# Nanobody substitutions against a Bacteroidota acylphosphatase

Target, an acylphosphatase from Bacteroidota: MPVKSIFLVIAGRVQGVGYRYFAQHKAVELNLSGWVKNTPDGKVEIEATGEPENLNVFVGWMKIGPARAIIKTFAVSEITPTRTFTNFTIR

Starting nanobody, numbered sequentially along the chain: QLQLVESGGGLVQAGGSLRLSCTASGSVAKMGWFRQGPGKEREFVAYINWVDGSTYYADSVKGRFTISRDNAKNTLYLQMNSLKSEDTAVYYCAAGTGPNSLDSVWGKGTRVTVSS

In silico complex, binder last:
């Protein structure tokens, strides 16, 4: 199956709650590459690349989030990847 | 080890209602529902934060499905109203376990078939 790349923007109580570590852990579990970062305006952004089934499951887990997160808004779009990533990093 | 057991699936007419249950064998912070329709990829349906009761729904089910909980029974519910043929799927309960809910646990699934 060909890989695809997605970009996520998540808002709510998503910084300072372990969201980036949660994202990285799920991405490794699902064999995804890319990155996650906190933004200055209090959101989380993610670029992820991998098999479509794994990406769909990953998106579901990102909507759930870690125990203390509260997701208020969630945006996902399919993208052309910015570059090839070999791992999934926290920025 | 945390275990999740779904029940309540079955055959229902379009426009009808069905209630799914998922019982967890231990404490969880967040639980949710995913589903996989015939020939489709698994997709998110809804979740509830067990501590504060906050919820989130996929756009495709918003307004028709309601997720809720019974803390005394350690049980998650999905009330599905106004069912459509597109809701036909195996429904999976999912939870995070371990520190900060890092590890994934899945139930075996319960089948829902919506007939026209």
């Amino acid at each position: 199956m060909p890989v695809k790349s997605i970009f996520l923007v998540i808002a709510g109580r998503v910084q300072g709650v372990g969201y980036r570590y949660f994202a990285q852990h799920k991405a490794v579990e699902l064999n995804l590459s890319g990155w996650v970062k906190n933004t200055p305006d209090g959101k989380v952004e993610i670029e992820a690349t991998g098999e479509p089934e794994n990406l769909n499951v990953f998106v579901g887990w990102m909507k759930i989030g870690p125990a203390r997160a509260i997701i208020k808004t969630f945006a996902v779009s399919e993208i052309t990847p910015t570059r090839t990533f070999t791992n999934f990093t926290i920025r | 080890q945390l275990q999740l057991v779904e029940s309540g699936g079955g055959l229902v007419q379009a426009g009808g209602s069905l209630r799914l249950s998922c019982t967890a064998s231990g404490s969880v912070a967040k639980m949710g529902w995913f589903r996989q329709g015939p020939g489709k990829e698994r997709e998110f349906v809804a979740y509830i934060n067990w501590v504060d009761g906050s919820t989130y729904y996929a756009d495709s089910v918003k307004g028709r499905f309601t997720i809720s909980r019974d803390n005394a029974k350690n049980t998650l519910y999905l009330q599905m109203n106004s069912l459509k043929s597109e809701d036909t799927a195996v429904y999976y309960c999912a939870a995070g376990t371990g520190p900060n809910s890092l590890d994934s646990v899945w139930g075996k699934g319960t089948r829902v078939t919506v007939s026209s």

All structures and all effects on binding described here were computed, not measured.

## Trial 1: D103R

Binder D103 only grazed target helix residues H25 and K26. With arginine there, predicted binding was about the same, so the starting design remained the current lead. R103 brushed target K26 and E29, probably too lightly for the charge reversal to matter.

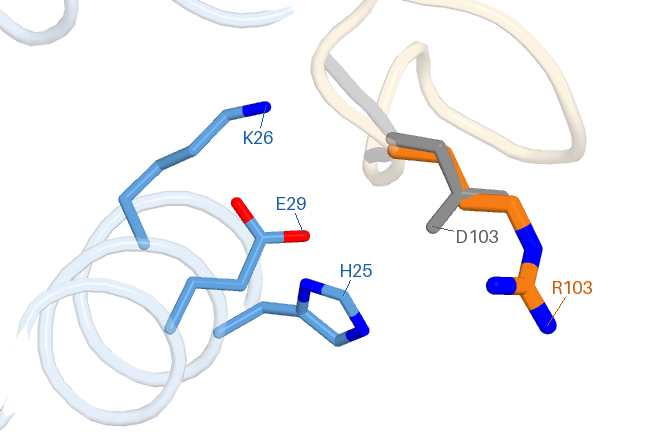
D103R near target H25, K26 and E29, with the old side chain in gray, the new one in orange and target residues in blue. Throughout, dashed lines are the polar contacts of just the one model drawn; a bond that most other predictions lack is treated as absent in the text.

## Trial 2: L102F

Binder L102 rested against target F22 and H25, with backbone hydrogen bonds to H25 and K26. Phenylalanine was computed to be neutral and was not kept. The ring also reached target Y21, and binder N100 gained hydrogen bonds to the backbone of target A67 and R68, but the bond to H25 disappeared. These changes may have cancelled out.

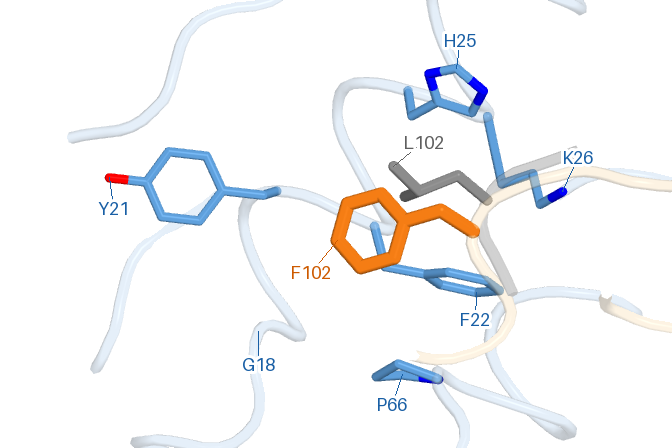
L102F with target Y21, F22, H25 and K26.

## Trial 3: S104R

Binder S104 hydrogen-bonded to target K26 and E29 and lay against target W61. Arginine was predicted to weaken binding greatly and was rejected. The variant could not be placed reliably, but a long, positive side chain would plausibly be repelled by target K26.

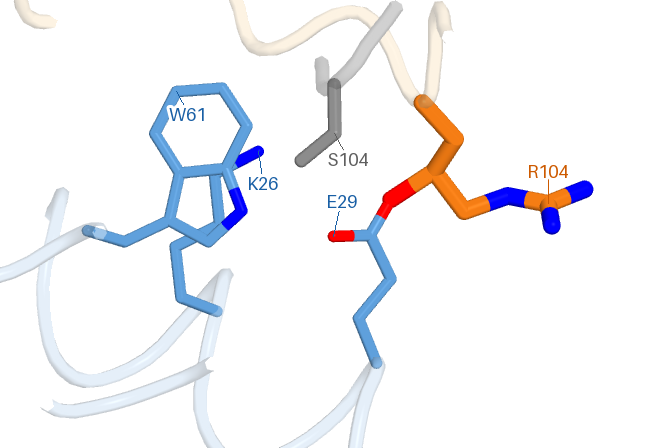
S104R with target K26, E29 and W61.

## Trial 4: S104E

Glutamate replaced the same serine, beside target K26, E29 and W61. The modelled interaction held roughly steady, and serine stayed. E104 formed a salt bridge with K26 and both contacted and hydrogen-bonded to W61, which binder F34 now touched too. Repulsion from the nearby target E29 probably offset these gains. Evidently the site could hold a side chain longer than serine.

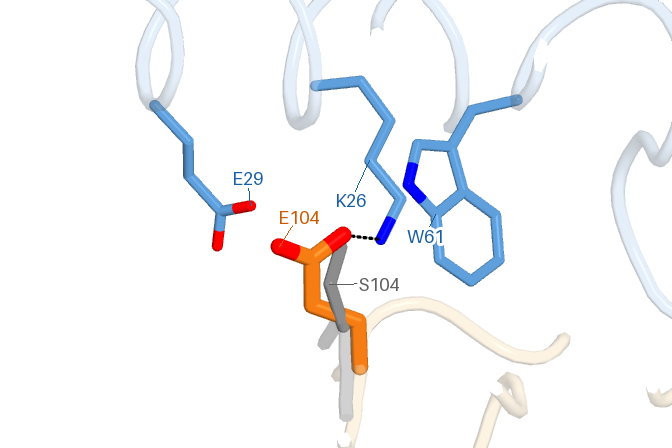
S104E beside target K26, E29 and W61.

## Trial 5: D52F/L102W

Binder D52 had only glancing contact with target I70, while L102 sat against target F22 and H25. The double variant was predicted to bind worse and was dropped. F52 leaned on target R68, W102 preserved the leucine's contacts, and binder S104 added a backbone hydrogen bond to target E29. These contacts did not explain the decline, and neither substitution was tested alone.

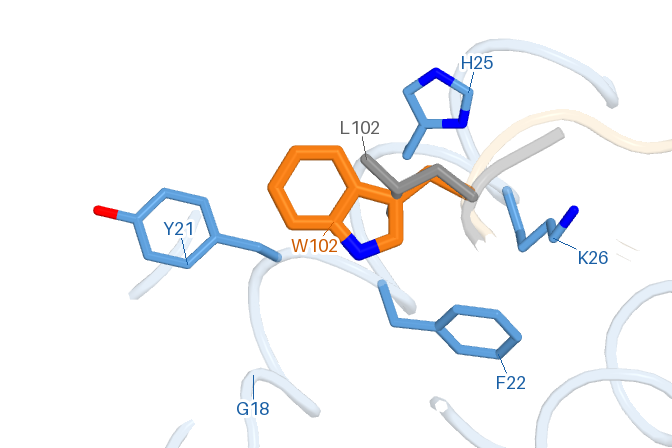
L102W with target Y21, F22, H25 and K26.

## Trial 6: Y56Q

Binder Y56 lay against target K63. Glutamine left predicted binding essentially unchanged and was not adopted. Q56 only skimmed target K63 and I71, while binder N100 gained a hydrogen bond to the backbone of target A67. Either the tyrosine contributed little or the new bond made up for it.

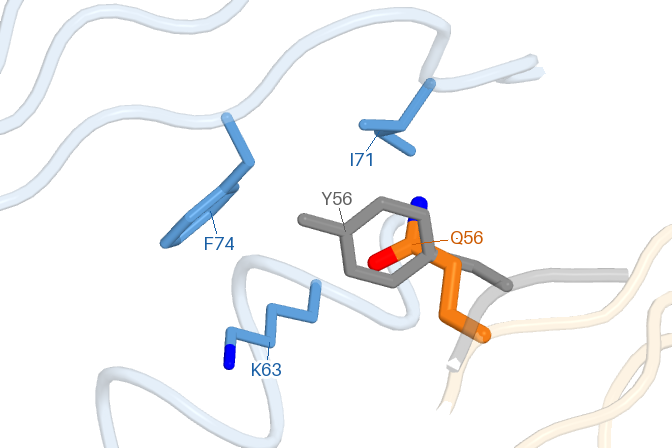
Y56Q near target K63, I71 and F74.

## Trial 7: N100M/S104M

Binder N100 loosely bordered target V17, G18, F22, P66 and A67, and S104 engaged target K26, E29 and W61. With both changed to methionine, the nanobody was far less likely to bind, by the model, and the pair was discarded. No dependable complex emerged. Losing the serine's hydrogen bonds was a plausible cause, though N100M could also have contributed.

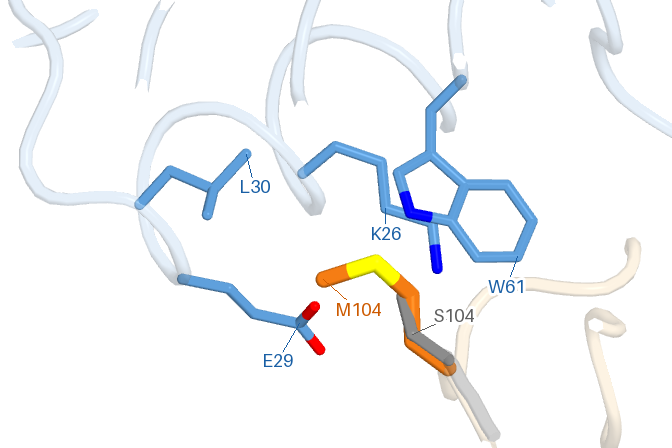
S104M with target K26, E29, L30 and W61.

## Trial 8: Y47I

Binder Y47 covered K63 and I64 at the end of a target helix. Isoleucine was computed to be unfavorable, so tyrosine stayed. I47 still met I64 but no longer reached K63, suggesting that the broad ring spanned a surface that the shorter, branched side chain could not.

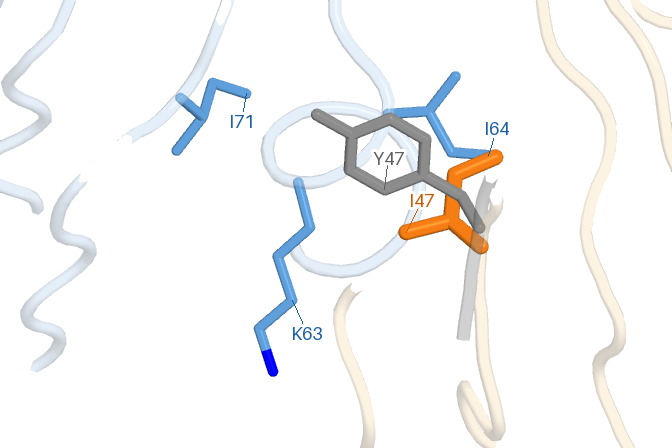
Y47I with target K63, I64 and I71.

## Trial 9: S104P

Proline replaced binder S104, the partner of target K26, E29 and W61. The modelled interaction got much weaker, and the substitution was rejected. There was no trustworthy structure to inspect. Proline lacks both the hydroxyl and the backbone NH of serine and restricts the chain's shape, any of which might have disrupted this part of the loop.

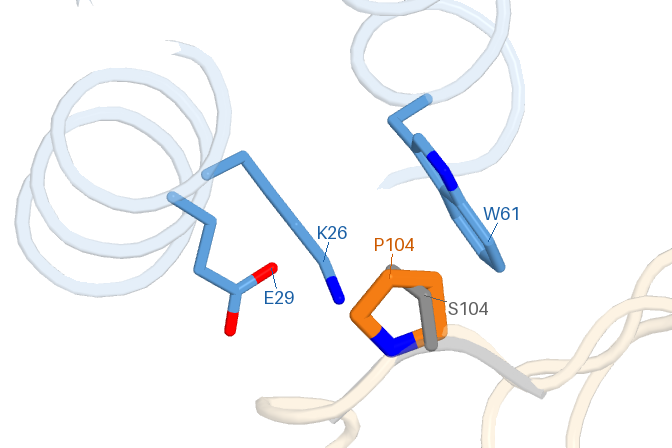
S104P near target K26, E29 and W61.

## Trial 10: A29F

Binder A29 touched A67 in a target loop. Phenylalanine was predicted to weaken binding and was left out. F29 found no partner beyond A67. Binder F34 and E41 gained contacts with target W61 and N56, respectively, but S104 lost its hydrogen bond to target E29. The bulky ring may have nudged the binder without adding much useful contact of its own.

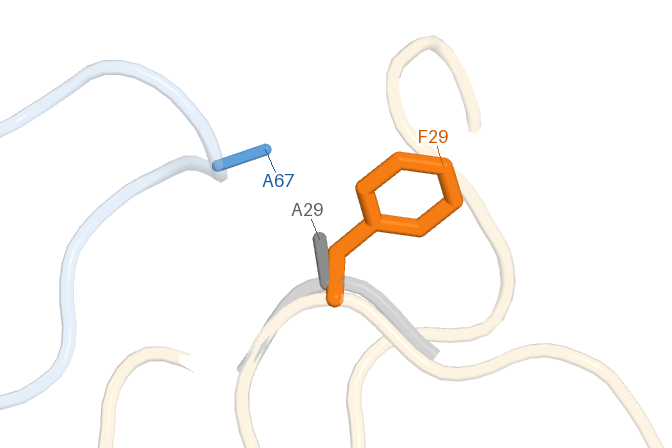
A29F beside target A67.

## Trial 11: G96I

Binder G96, having no side chain, scarcely reached target W61. Isoleucine was predicted to strengthen binding, and this variant became the current lead. I96 nestled against target F22 and W61, probably filling a hydrophobic gap beside the rings.

Binder F34 also gained contact with target W61, and E41 with target N56. Hydrogen bonds from the binder's L102 backbone to target K26 and from S104 to target E29 were lost, but the added packing apparently outweighed them.

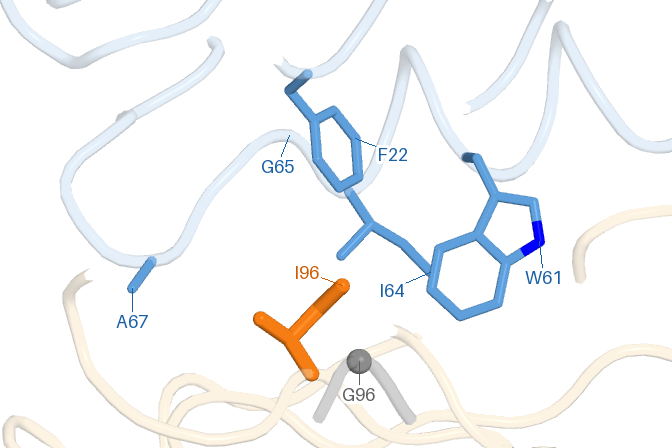
G96I with target F22, W61, I64, G65 and A67.

## Trial 12: I96M

Methionine replaced the new binder I96, which contacted target F22 and W61. This variant was predicted to bind worse than the current lead, so isoleucine stayed. M96 touched the same residues, leaving the cause unclear. A stiffer, branched side chain may have fitted more snugly or lost less freedom on burial.

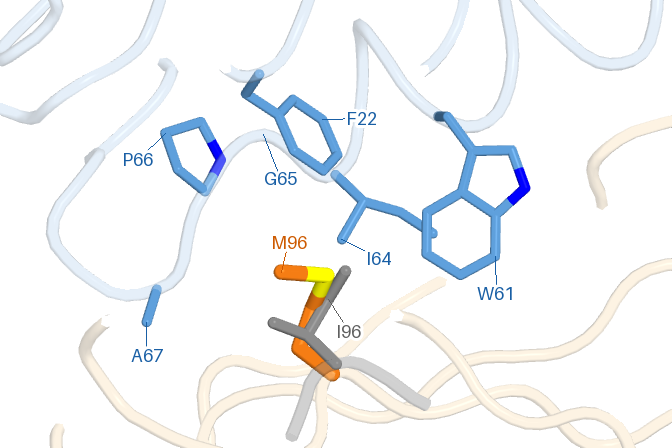
I96M with target F22, W61 and I64 through A67.

## Trial 13: A95I

Binder A95 made marginal contact with target W61. Isoleucine here was computed to be strongly unfavorable and was rejected. I95 remained just as marginal, so target contacts offered no explanation. Its extra bulk may have disturbed the nanobody's own packing at the base of the binding loop.

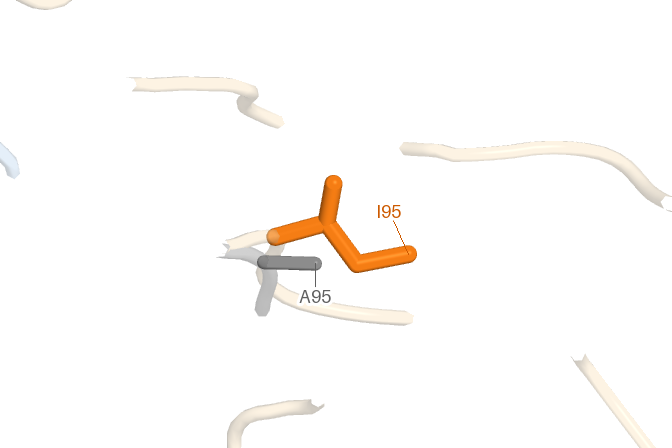
A95I, with no target residue close enough to be drawn.

## Trial 14: K30I/Y47E

Binder K30 hydrogen-bonded to the backbone of target I64, P66 and A69 and lay along I64 and A67, while Y47 covered target K63 and I64. Replacing both was predicted to weaken binding severely, and neither change was kept. No reliable binding mode was found. Isoleucine cannot donate the lysine's hydrogen bonds and glutamate lacks the tyrosine's flat surface, so either could have been responsible.

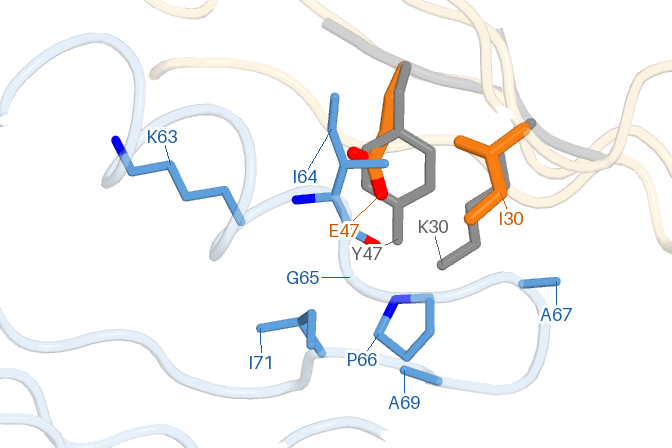
K30I/Y47E laid onto the earlier design's pose, with target K63, I64, P66, A67 and A69.

## Trial 15: K30E/S104W

In the current lead, K30 bonded to the target backbone at I64, P66 and A69, while S104 bonded to target K26 and touched W61. The double variant was much less likely to bind, by the model, and was set aside. Its placement was uncertain. Glutamate would suit backbone carbonyls poorly, and tryptophan might crowd the serine's site, but their effects could not be separated.

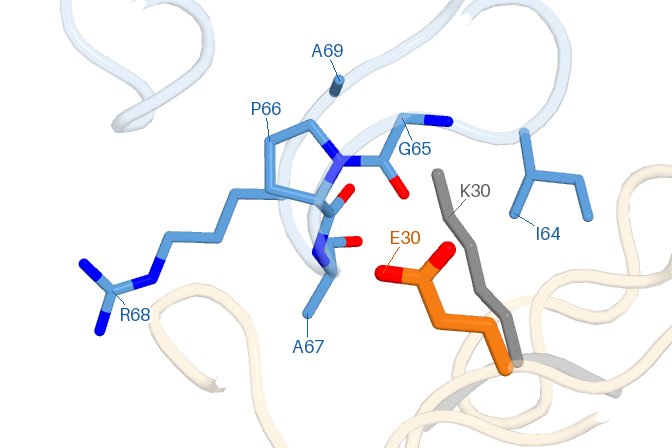
K30E laid onto the earlier design's pose, with target I64 through A69.

## Trial 16: I96T/S104Y

Binder I96 pressed against target F22 and W61, and S104 met target K26 and W61. With both substitutions, the modelled interaction became far weaker, and the current lead stood. T96 merely grazed target A67. Y104 contacted target F22, K26 and W61, hydrogen-bonding to the target G65 backbone instead of K26. Binder E41 also came near the like-charged target E53. Lost hydrophobic packing at 96, a shift forced by the tyrosine, or both may have been to blame.

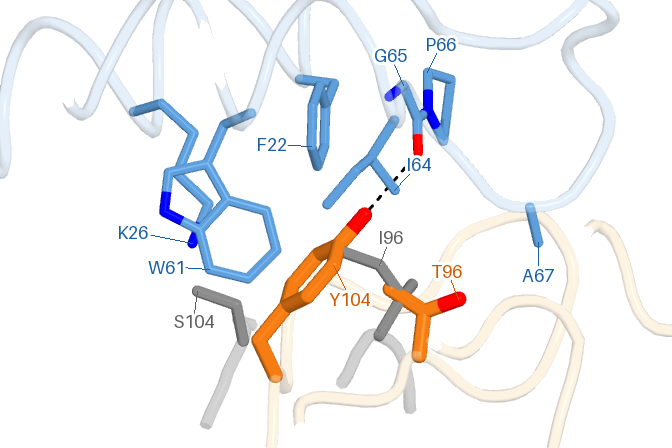
I96T/S104Y with target F22, K26, W61, G65 and A67.

## Trial 17: V51S/P99Y

Binder V51 had no consistent target contact, and P99 only brushed target A67 and R68. The pair was computed to be favorable and joined G96I in the current lead. S51 likewise found no steady partner, whereas Y99 settled against A67 and R68. That made the tyrosine's larger surface an appealing explanation, although no variant isolated it from V51S.

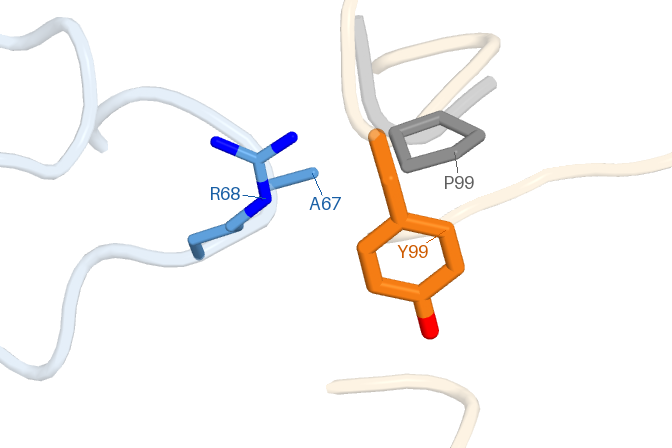
P99Y beside target A67 and R68.

## Trial 18: D103I

By this point, binder D103 made no persistent contact with the target. The isoleucine variant was predicted to bind better and became the current lead. I103 had no regular target partner either, but binder I96 and S101 gained contact with target P66, and S101 hydrogen-bonded to the target A67 backbone. The benefit was probably indirect, through loop shape. Arginine had been neutral here in the starting design, so simply removing the negative charge may not have been enough.

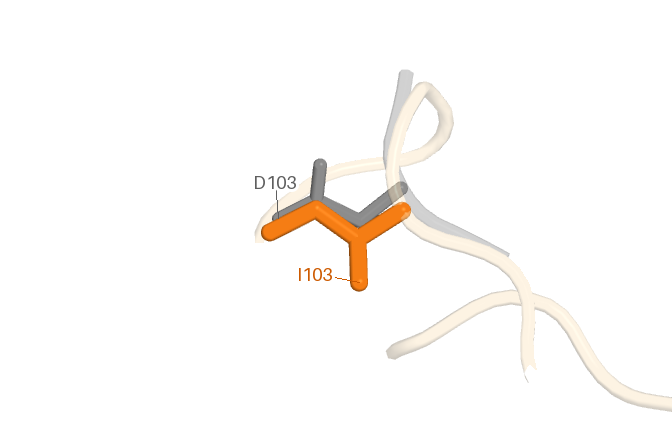
D103I, with no target residue near enough to show.

## Trial 19: Y56E/S101L

Binder Y56 rested on target K63, while S101 touched target P66 and bonded to the A67 backbone. Together the substitutions were predicted to weaken binding sharply and were rejected. E56 made no lasting contact, despite a charge complementary to K63. L101 lay against target A67 and R68 without the hydrogen bond, and binder I96 and L102 lost their packing against target P66 and H25, respectively. This suggested a displaced loop, but Y56E might have shared the blame, since the tolerated Y56Q had introduced no charge.

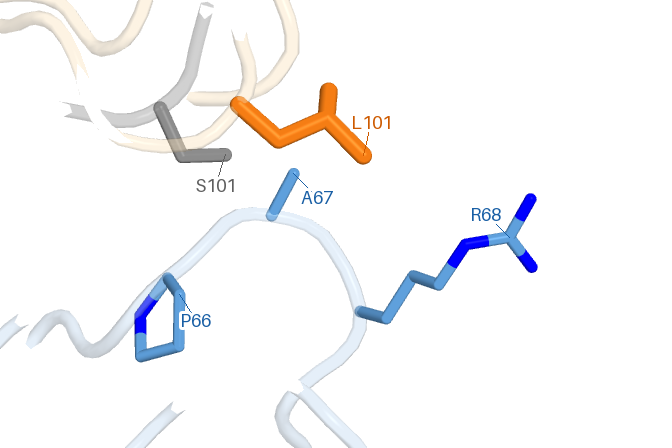
S101L with target P66, A67 and R68.

## The final design: V51S/G96I/P99Y/D103I

The best design carried these four substitutions and was predicted to bind far better than the start, with a confidently modelled interface.

Final sequence: QLQLVESGGGLVQAGGSLRLSCTASGSVAKMGWFRQGPGKEREFVAYINWSDGSTYYADSVKGRFTISRDNAKNTLYLQMNSLKSEDTAVYYCAAITGYNSLISVWGKGTRVTVSS

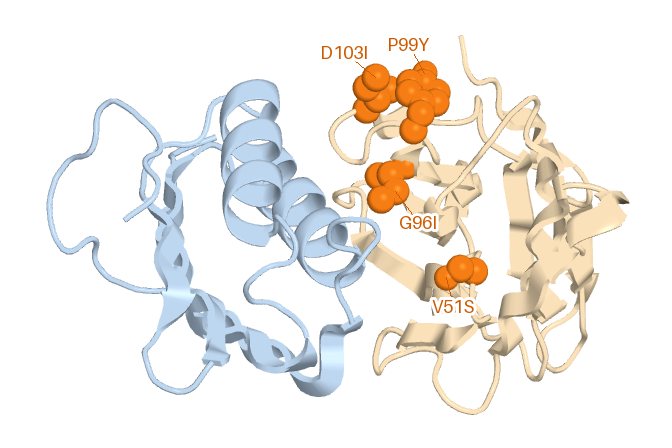
The whole final complex, with the target in pale blue, the binder in pale orange and side chains that differ from the start as orange spheres.

## What this target wants from a binder

The predictions favored hydrophobic coverage of the target's helices. In the final design, binder F34, A94, I96 and W106 surrounded target W61, binder F44 and Y47 covered target K63 and I64, and binder L102 met target F22 and H25. Shape mattered too: isoleucine beat glycine and methionine at 96, tyrosine beat isoleucine at 47, and either leucine or phenylalanine served at 102.

The favored designs also kept their polar anchors: lysine at binder position 30 and serine at 101 for the target's loop backbone, and serine at 104 for target K26, where glutamate was also tolerated. The evidence for K30 and S101 came only from contacts and paired substitutions. Isoleucine at 103 and the V51S/P99Y pair brought further predicted gains.

The predictions argued against extra bulk at binder A29 and A95, and against arginine or proline at 104. Methionine and aromatic residues at 104 also fared badly, though they were only tried alongside other substitutions.